Q: The target is glutaredoxin, with this sequence: MTQNDVMIYSLSTCSHCKSTKRLLNECSVAYDFVDVDLTTGDERKAILDDIKKINPNCTFPTIKINDRVIVGYKEQEIREALGIS

The starting nanobody, numbered sequentially along its chain, is: DVQLVESGGGSVQAGGSLRLSCAASGRTFSIDGAAWFRQAPGKEREFVVAIDLSDGSTSYADSVKGRFTISVDNAKDTVYLQMNSLKPEDTAVYYCAAEDKIGGRRRSYGYWGLGTQVTVSS

This is the structural model for those sequences.
């Protein structure tokens, strides 16, 4: 359980998405991500469908840490979900 | 594929300087971020500095601010780390890492070099 399963659904130009990535980088936390605005076609549709399952409003960033979903850049919530202070 | 090779490590007295290089090869046109991490024996790998290649913005660990500077030579596909005012606690293996934007889902810093040793003596 020392590894977190982190996924960030983001837009490449979104400042809150960049802030989320920056926070994780500075804490040496590895994550998966997708910049949805850089995807197209069936791949984009599949990703948007995945987002809507955990965030019906489909807003960015949508952050999944293990089983927890955080919508928007909420530094303290992100730190709590990662088990860091 | 992207390959990263670090160089410029070595031994230096406290207060000295070193410049690390990270040469990238392969699909370098897909790289949109680069970073340096370091790992001392018995410790977890820690963040040193990152640069966003799309806008040039940088982020430094508090422990190196004012002493270390990241820079990029796009013509040579090379990232540099200038390390000044070195301290014994900077002793570590330094790793170059890169993030690409090819493919939908990506791993943060999916490409890593093998590392270069930096040793700072008092």
């Amino acid at each position: 359980m020392t590894q977190n399963d982190v996924m960030i659904y983001s837009l490449s130009t979104c400042s809150h998405c960049k802030s989320t990535k920056r926070l994780l980088n500075e804490c040496s936390v590895a994550y998966d991500f997708v910049d949805v605005d850089l995807t197209t076609g069936d791949e984009r549709k599949a990703i948007l469908d995945d987002i809507k399952k955990i965030n019906p409003n489909c807003t960015f960033p949508t952050i999944k840490i293990n089983d927890r979903v955080i919508v928007g850049y909420k530094e303290q919530e992100i730190r709590e979900a990662l088990g860091i202070s | 594929d992207v390959q990263l090779v670090e160089s410029g490590g070595g031994s230096v007295q406290a207060g000295g300087s070193l410049r690390l290089s990270c040469a990238a090869s392969g699909r370098t046109f897909s790289i949109d971020g680069a970073a340096w991490f370091r790992q001392a024996p018995g410790k977890e790998r820690e963040f040193v500095v990152a640069i966003d290649l799309s806008d040039g913005s940088t982020s430094y660990a508090d422990s190196v601010k004012g002493r270390f500077t990241i820079s990029v030579d796009n013509a040579k596909d090379t990232v540099y780390l200038q390390m000044n005012s070195l301290k014994p606690e900077d002793t570590a293996v330094y790793y170059c890492a890169a993030e690409d934007k090819i493919g939908g889902r990506r791993r943060s810093y999916g490409y890593w070099g093998l590392g270069t040793q930096v040793t700072v003596s008092s």

A: Every structure and outcome here is computed rather than measured, with each effect judged by comparing predicted interfaces.

Q: What happens with binder edits D52H in CDR2 and R107T in CDR3?

A: The mutant scores below the starting design and cannot be placed reliably. D52 only grazes target K18, whereas R107 lies against target A30 and forms a salt bridge with D32. Threonine cannot supply that charge, a plausible cost, though the two edits are not separated.

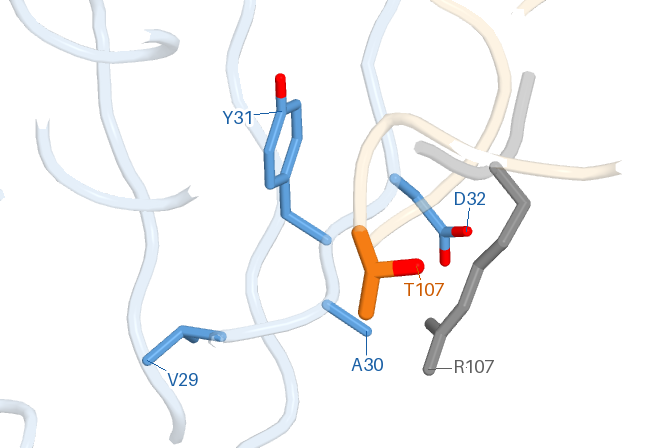
R107T is overlaid on the earlier pose near target A30 and D32, with the old side chain gray, the new one orange and target residues blue. Only one of the repeated predictions is pictured each time, with dashes for its possible hydrogen bonds; a bond that most other predictions lack is treated as absent in the text.

Q: And R106M, in CDR3?

A: This also scores below the start. R106 shares a backbone hydrogen bond with target F33, rests against it and forms a salt bridge with D35. Methionine gives up the charge, but the mutant's pose is too uncertain to establish the cause.

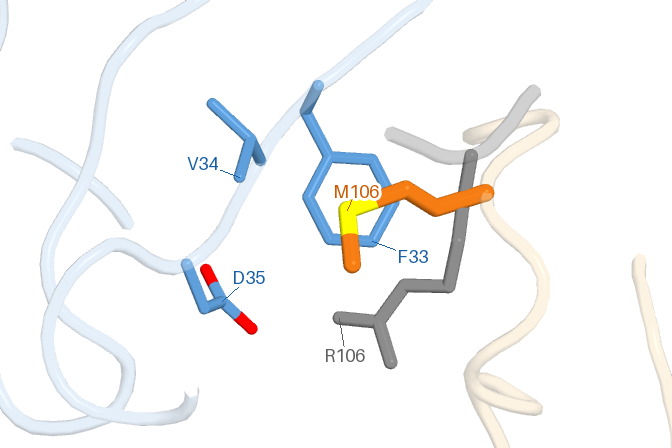
R106M is shown beside target F33, V34 and D35.

Q: What about S59E in CDR2 with Y109F in CDR3?

A: The pair scores above the start and becomes the best design so far. E59 keeps serine's contact with target R22 and trades a hydrogen bond to E26 for one to N25, although it brings its negative charge near E26. Where Y109 hardly reaches target N25, F109 sits against both N25 and A30. Binder framework residue F47 loses a backbone hydrogen bond to target S28. Either edit could account for the gain.

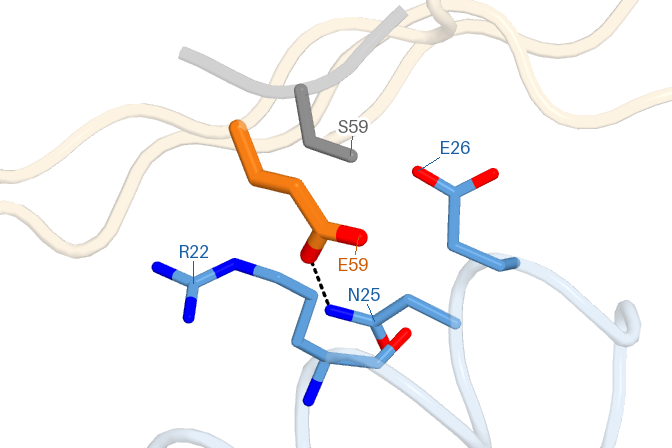
S59E is shown with target R22, N25 and E26.

Q: How do R105K and F109L, both in CDR3, fare?

A: They score far below the best design so far, with no dependable pose. In that design, R105 lies against target M7 and forms a salt bridge with D32, while F109 covers target N25 and A30. Lysine keeps the charge without arginine's broad, flat tip, and leucine lacks the ring, so either may fit less well.

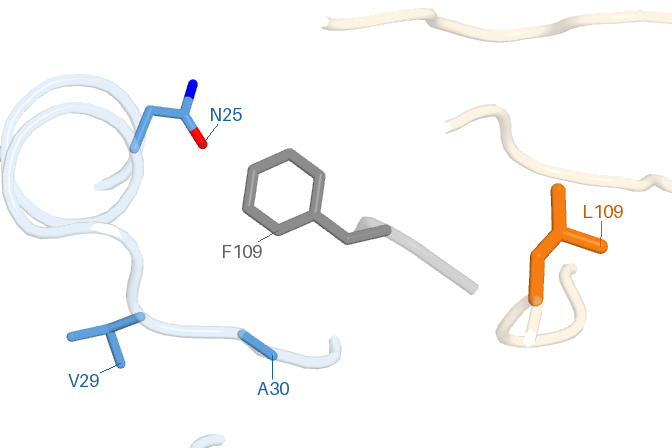
F109L is overlaid on the earlier pose near target N25, V29 and A30.

Q: What does G104P do in CDR3?

A: It scores above the best design so far and is carried forward. Glycine offers a backbone hydrogen bond to target E43; proline instead nestles against E43 and I47 on a target helix. The added nonpolar contact, and perhaps a stiffer loop, seem to outweigh the lost bond.

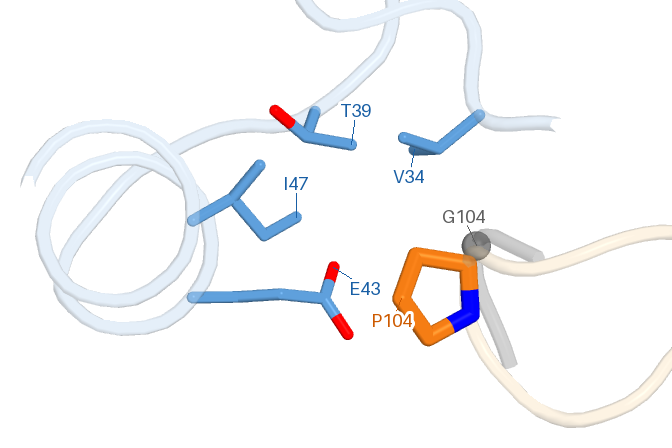
G104P is shown with target V34, T39, E43 and I47.

Q: What about the CDR3 pair D100E and R106I?

A: This mutant falls far below the best design so far. D100 has no consistent contact with the target, while isoleucine at 106 cannot reproduce arginine's salt bridge to target D35. The pose is unreliable, so the new contacts are unknown.

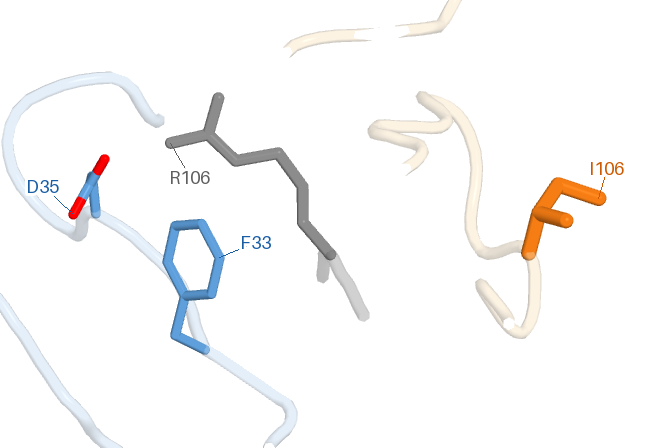
R106I is overlaid on the earlier pose beside target F33 and D35.

Q: And E99Q alone, also in CDR3?

A: It scores far below the best design so far, again without a trustworthy pose. E99 rests against target F33, and glutamine is about the same size but neutral. That contact does not explain so large a drop.

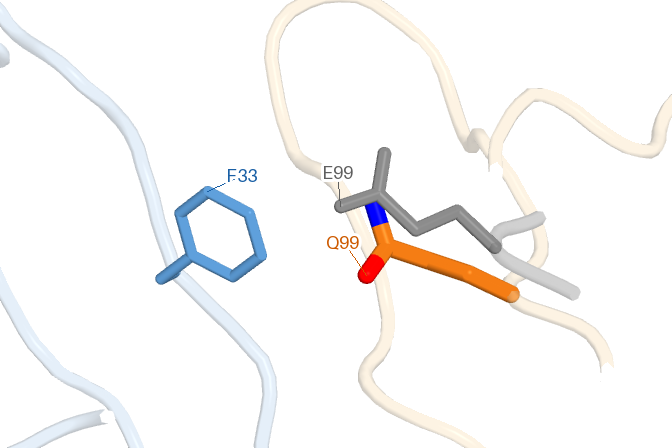
E99Q is shown next to target F33.

Q: How does R106I do by itself?

A: Far below the best design so far, and its placement is uncertain. Isoleucine is therefore enough to cause a large drop without D100E. Losing the salt bridge to target D35 may matter in this particular sequence.

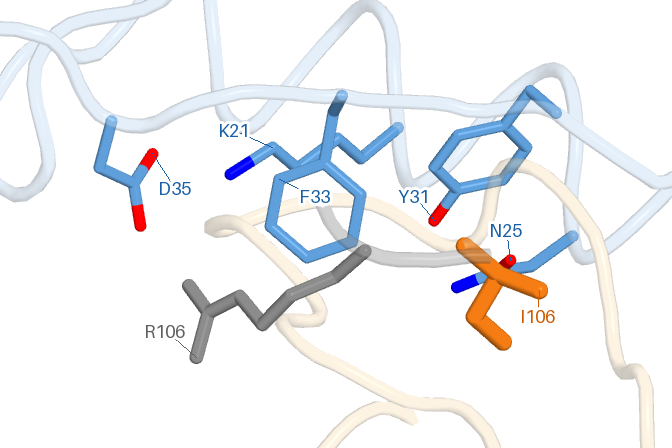
R106I is overlaid on the earlier pose with target Y31, F33 and D35.

Q: What if E59S, E99Q and R106I come together?

A: The combination scores above the best design so far, and all three edits are kept. Restoring S59 removes a negative charge near target E26 and recovers the hydrogen bond to it. Q99 still touches target F33. I106 keeps both the backbone bond and the side-chain contact with F33, without the D35 salt bridge.

E99Q and R106I each score far lower alone, so their effects depend on the rest of the binder. Relieving repulsion at 59 may help, as may removing a negative and a positive charge together from CDR3.

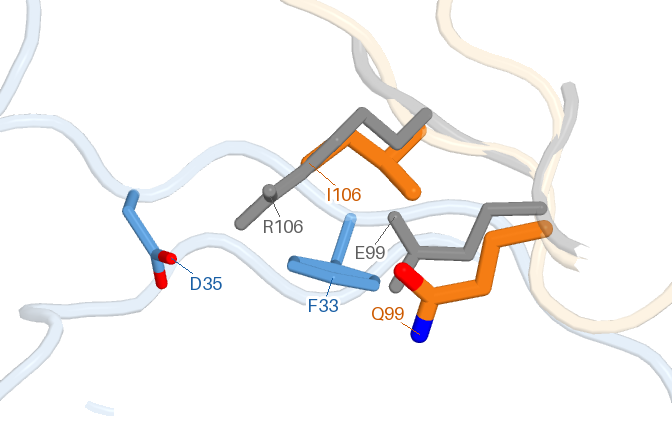
R106I and E99Q are shown with target F33 and D35.

Q: What about D100E with S108A, in CDR3?

A: This scores above the best design so far and takes its place. E100, like aspartate, makes no lasting target contact. A108 gives up serine's side-chain hydrogen bond to the backbone of target Y31, but still pairs backbone to backbone with Y31 and lies against it. Binder F109 loses contact with target A30. The hydroxyl appears dispensable, though these contacts do not explain the gain or assign it to either edit.

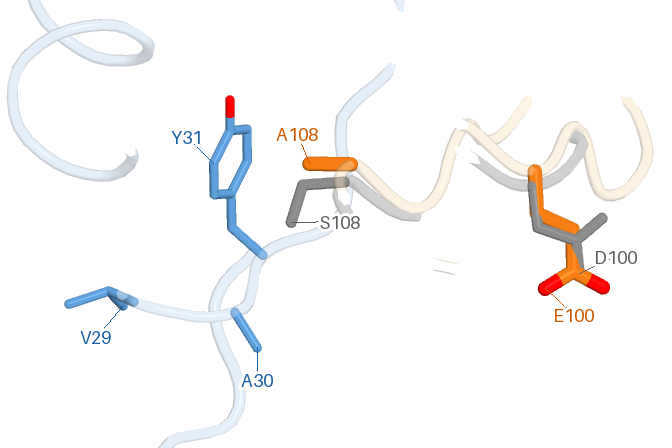
S108A and D100E are shown with target V29, A30 and Y31.

Q: How about D55F in CDR2 with Q99N in CDR3?

A: The result is far below the best design so far, with no reliable placement. Phenylalanine cannot replace the salt bridge from D55 to target K18, and asparagine, shorter than glutamine, may not reach target F33. Either loss could contribute.

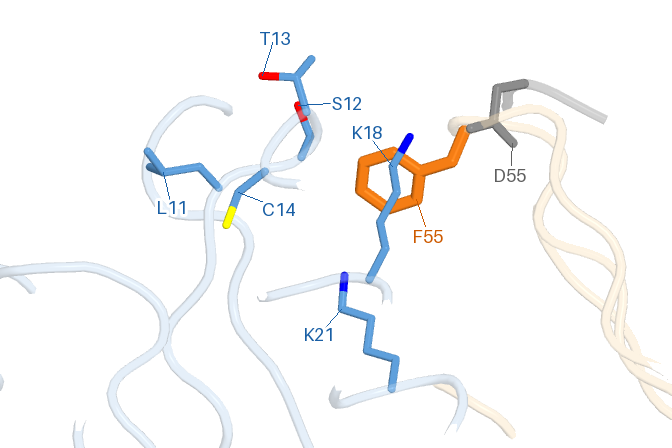
D55F is overlaid on the earlier pose near target C14, K18 and K21.

Q: What does returning to arginine with I106R do?

A: It scores far below the best design so far. Arginine keeps both contacts with target F33 but does not regain the D35 salt bridge. Elsewhere, binder D55 loses its salt bridge to target K18 and S59 loses its contact with target R22, while binder R45 gains a backbone hydrogen bond to target S28. This suggests the nanobody shifts at CDR2's expense, and that the preferred residue at 106 depends on the surrounding sequence.

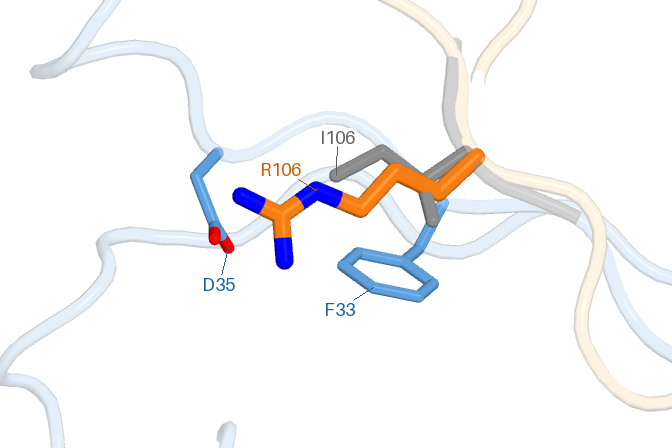
I106R is shown beside target F33 and D35.

Q: And Q99A, R105H and F109L together?

A: They land far below the best design so far. A99 no longer holds contact with target F33. H105 touches target M7 and V34 but lacks arginine's salt bridge to D32. L109 spreads from target N25 onto S28, V29 and A30, yet binder F47 loses the backbone bond to S28 it has in the best design so far, and S59 leaves target R22. The extra contacts apparently do not repay these losses, though no single edit can be blamed.

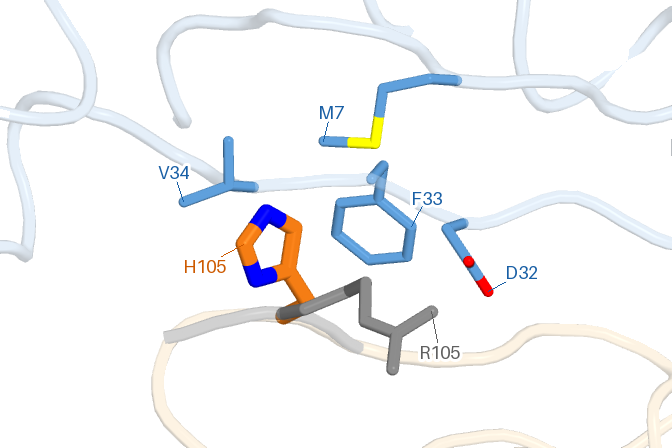
R105H is shown with target M7, D32, F33 and V34.

Q: What about R105P alone?

A: It scores far below the best design so far, and its pose is unresolved. Proline lacks both arginine's reach across target M7 and its charge for D32. It may also distort the backbone just before the stretch that pairs with the target's strand.

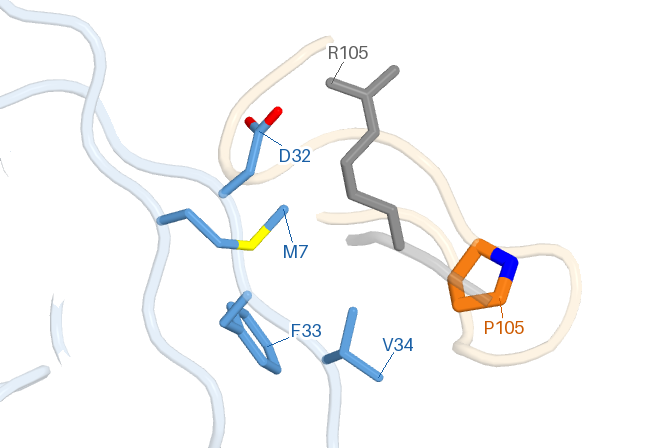
R105P is overlaid on the earlier pose near target M7, D32 and V34.

Q: How do I106Y, A108S and F109Y fare?

A: Together they score far below the best design so far. Y106 keeps the contacts with target F33, S108 regains its hydrogen bond to the backbone of target Y31, and Y109 adds one to target N25. The contacts do not explain the drop, and extra hydrogen bonds evidently guarantee nothing.

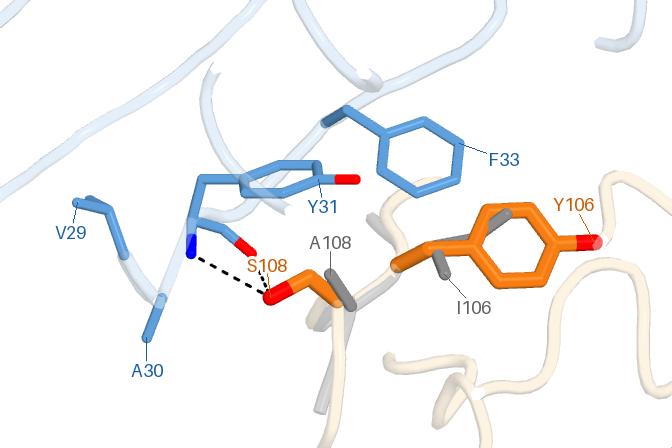
I106Y and A108S are shown with target A30, Y31 and F33.

Q: What happens with S59N and R107F?

A: The mutant scores far below the best design so far and has no convincing pose. Phenylalanine removes the salt bridge from R107 to target D32, while the larger asparagine may disturb serine's fit against target R22 and E26. Their separate effects are unknown.

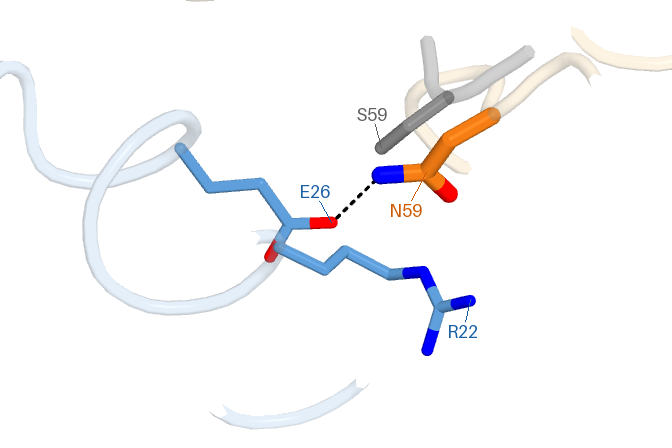
S59N is shown with target R22 and E26.

Q: And F109Y by itself?

A: It scores below the best design so far. Tyrosine stays against target N25 and adds a hydrogen bond, which may not repay the cost of taking its hydroxyl out of water. The drop is smaller than with I106Y and A108S included, suggesting that one or both add a penalty.

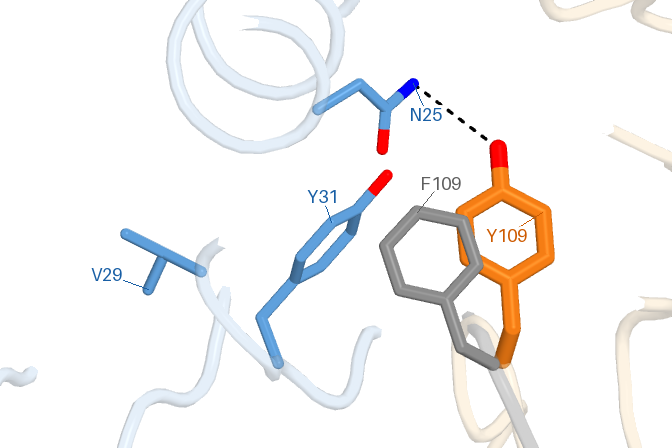
F109Y is shown with target N25, V29 and Y31.

Q: Which design is best overall?

A: The one carrying E99Q, D100E, G104P, R106I, S108A and Y109F, with serine restored at 59. It scores far above the start, and its predicted interface is confident.

Its sequence is: DVQLVESGGGSVQAGGSLRLSCAASGRTFSIDGAAWFRQAPGKEREFVVAIDLSDGSTSYADSVKGRFTISVDNAKDTVYLQMNSLKPEDTAVYYCAAQEKIGPRIRAFGYWGLGTQVTVSS

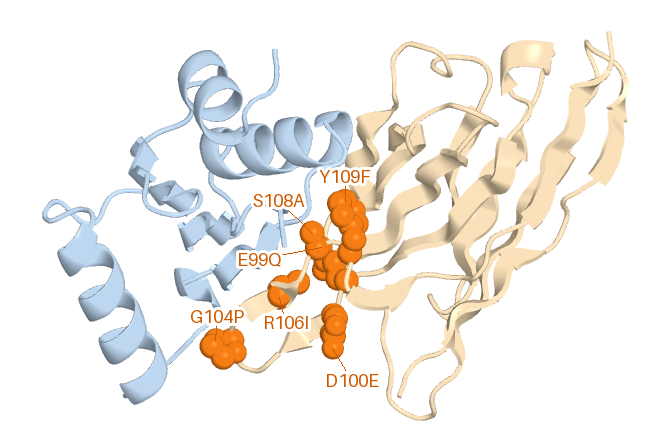
The final complex shows the target in pale blue and the binder in pale orange, with side chains changed from the start as orange spheres.

Q: What does this target want from a binder?

A: The predictions favor a CDR3 that runs along the target's strand, with binder I106 and A108 bonding backbone to backbone with target F33 and Y31. Arginines at binder positions 105 and 107 pair with target D32, and R105 also covers M7. Proline at 104 suits target E43 and I47, and phenylalanine at 109 suits target N25. Neutral Q99 and nonpolar I106 suit target F33, but are favored only together and alongside S59.

In CDR2, the predictions favor acidic D55 opposite target K18 and small, polar S59 by target R22 and E26. Framework F37 and F47 complete the interface, with F37 against target S28 and F47 against N25 and E26.

They disfavor proline at 105, tyrosine at 109 and arginine at 106 in the final sequence. Removing the charge at 55 or 107 also looks risky, although that evidence comes only from combined edits.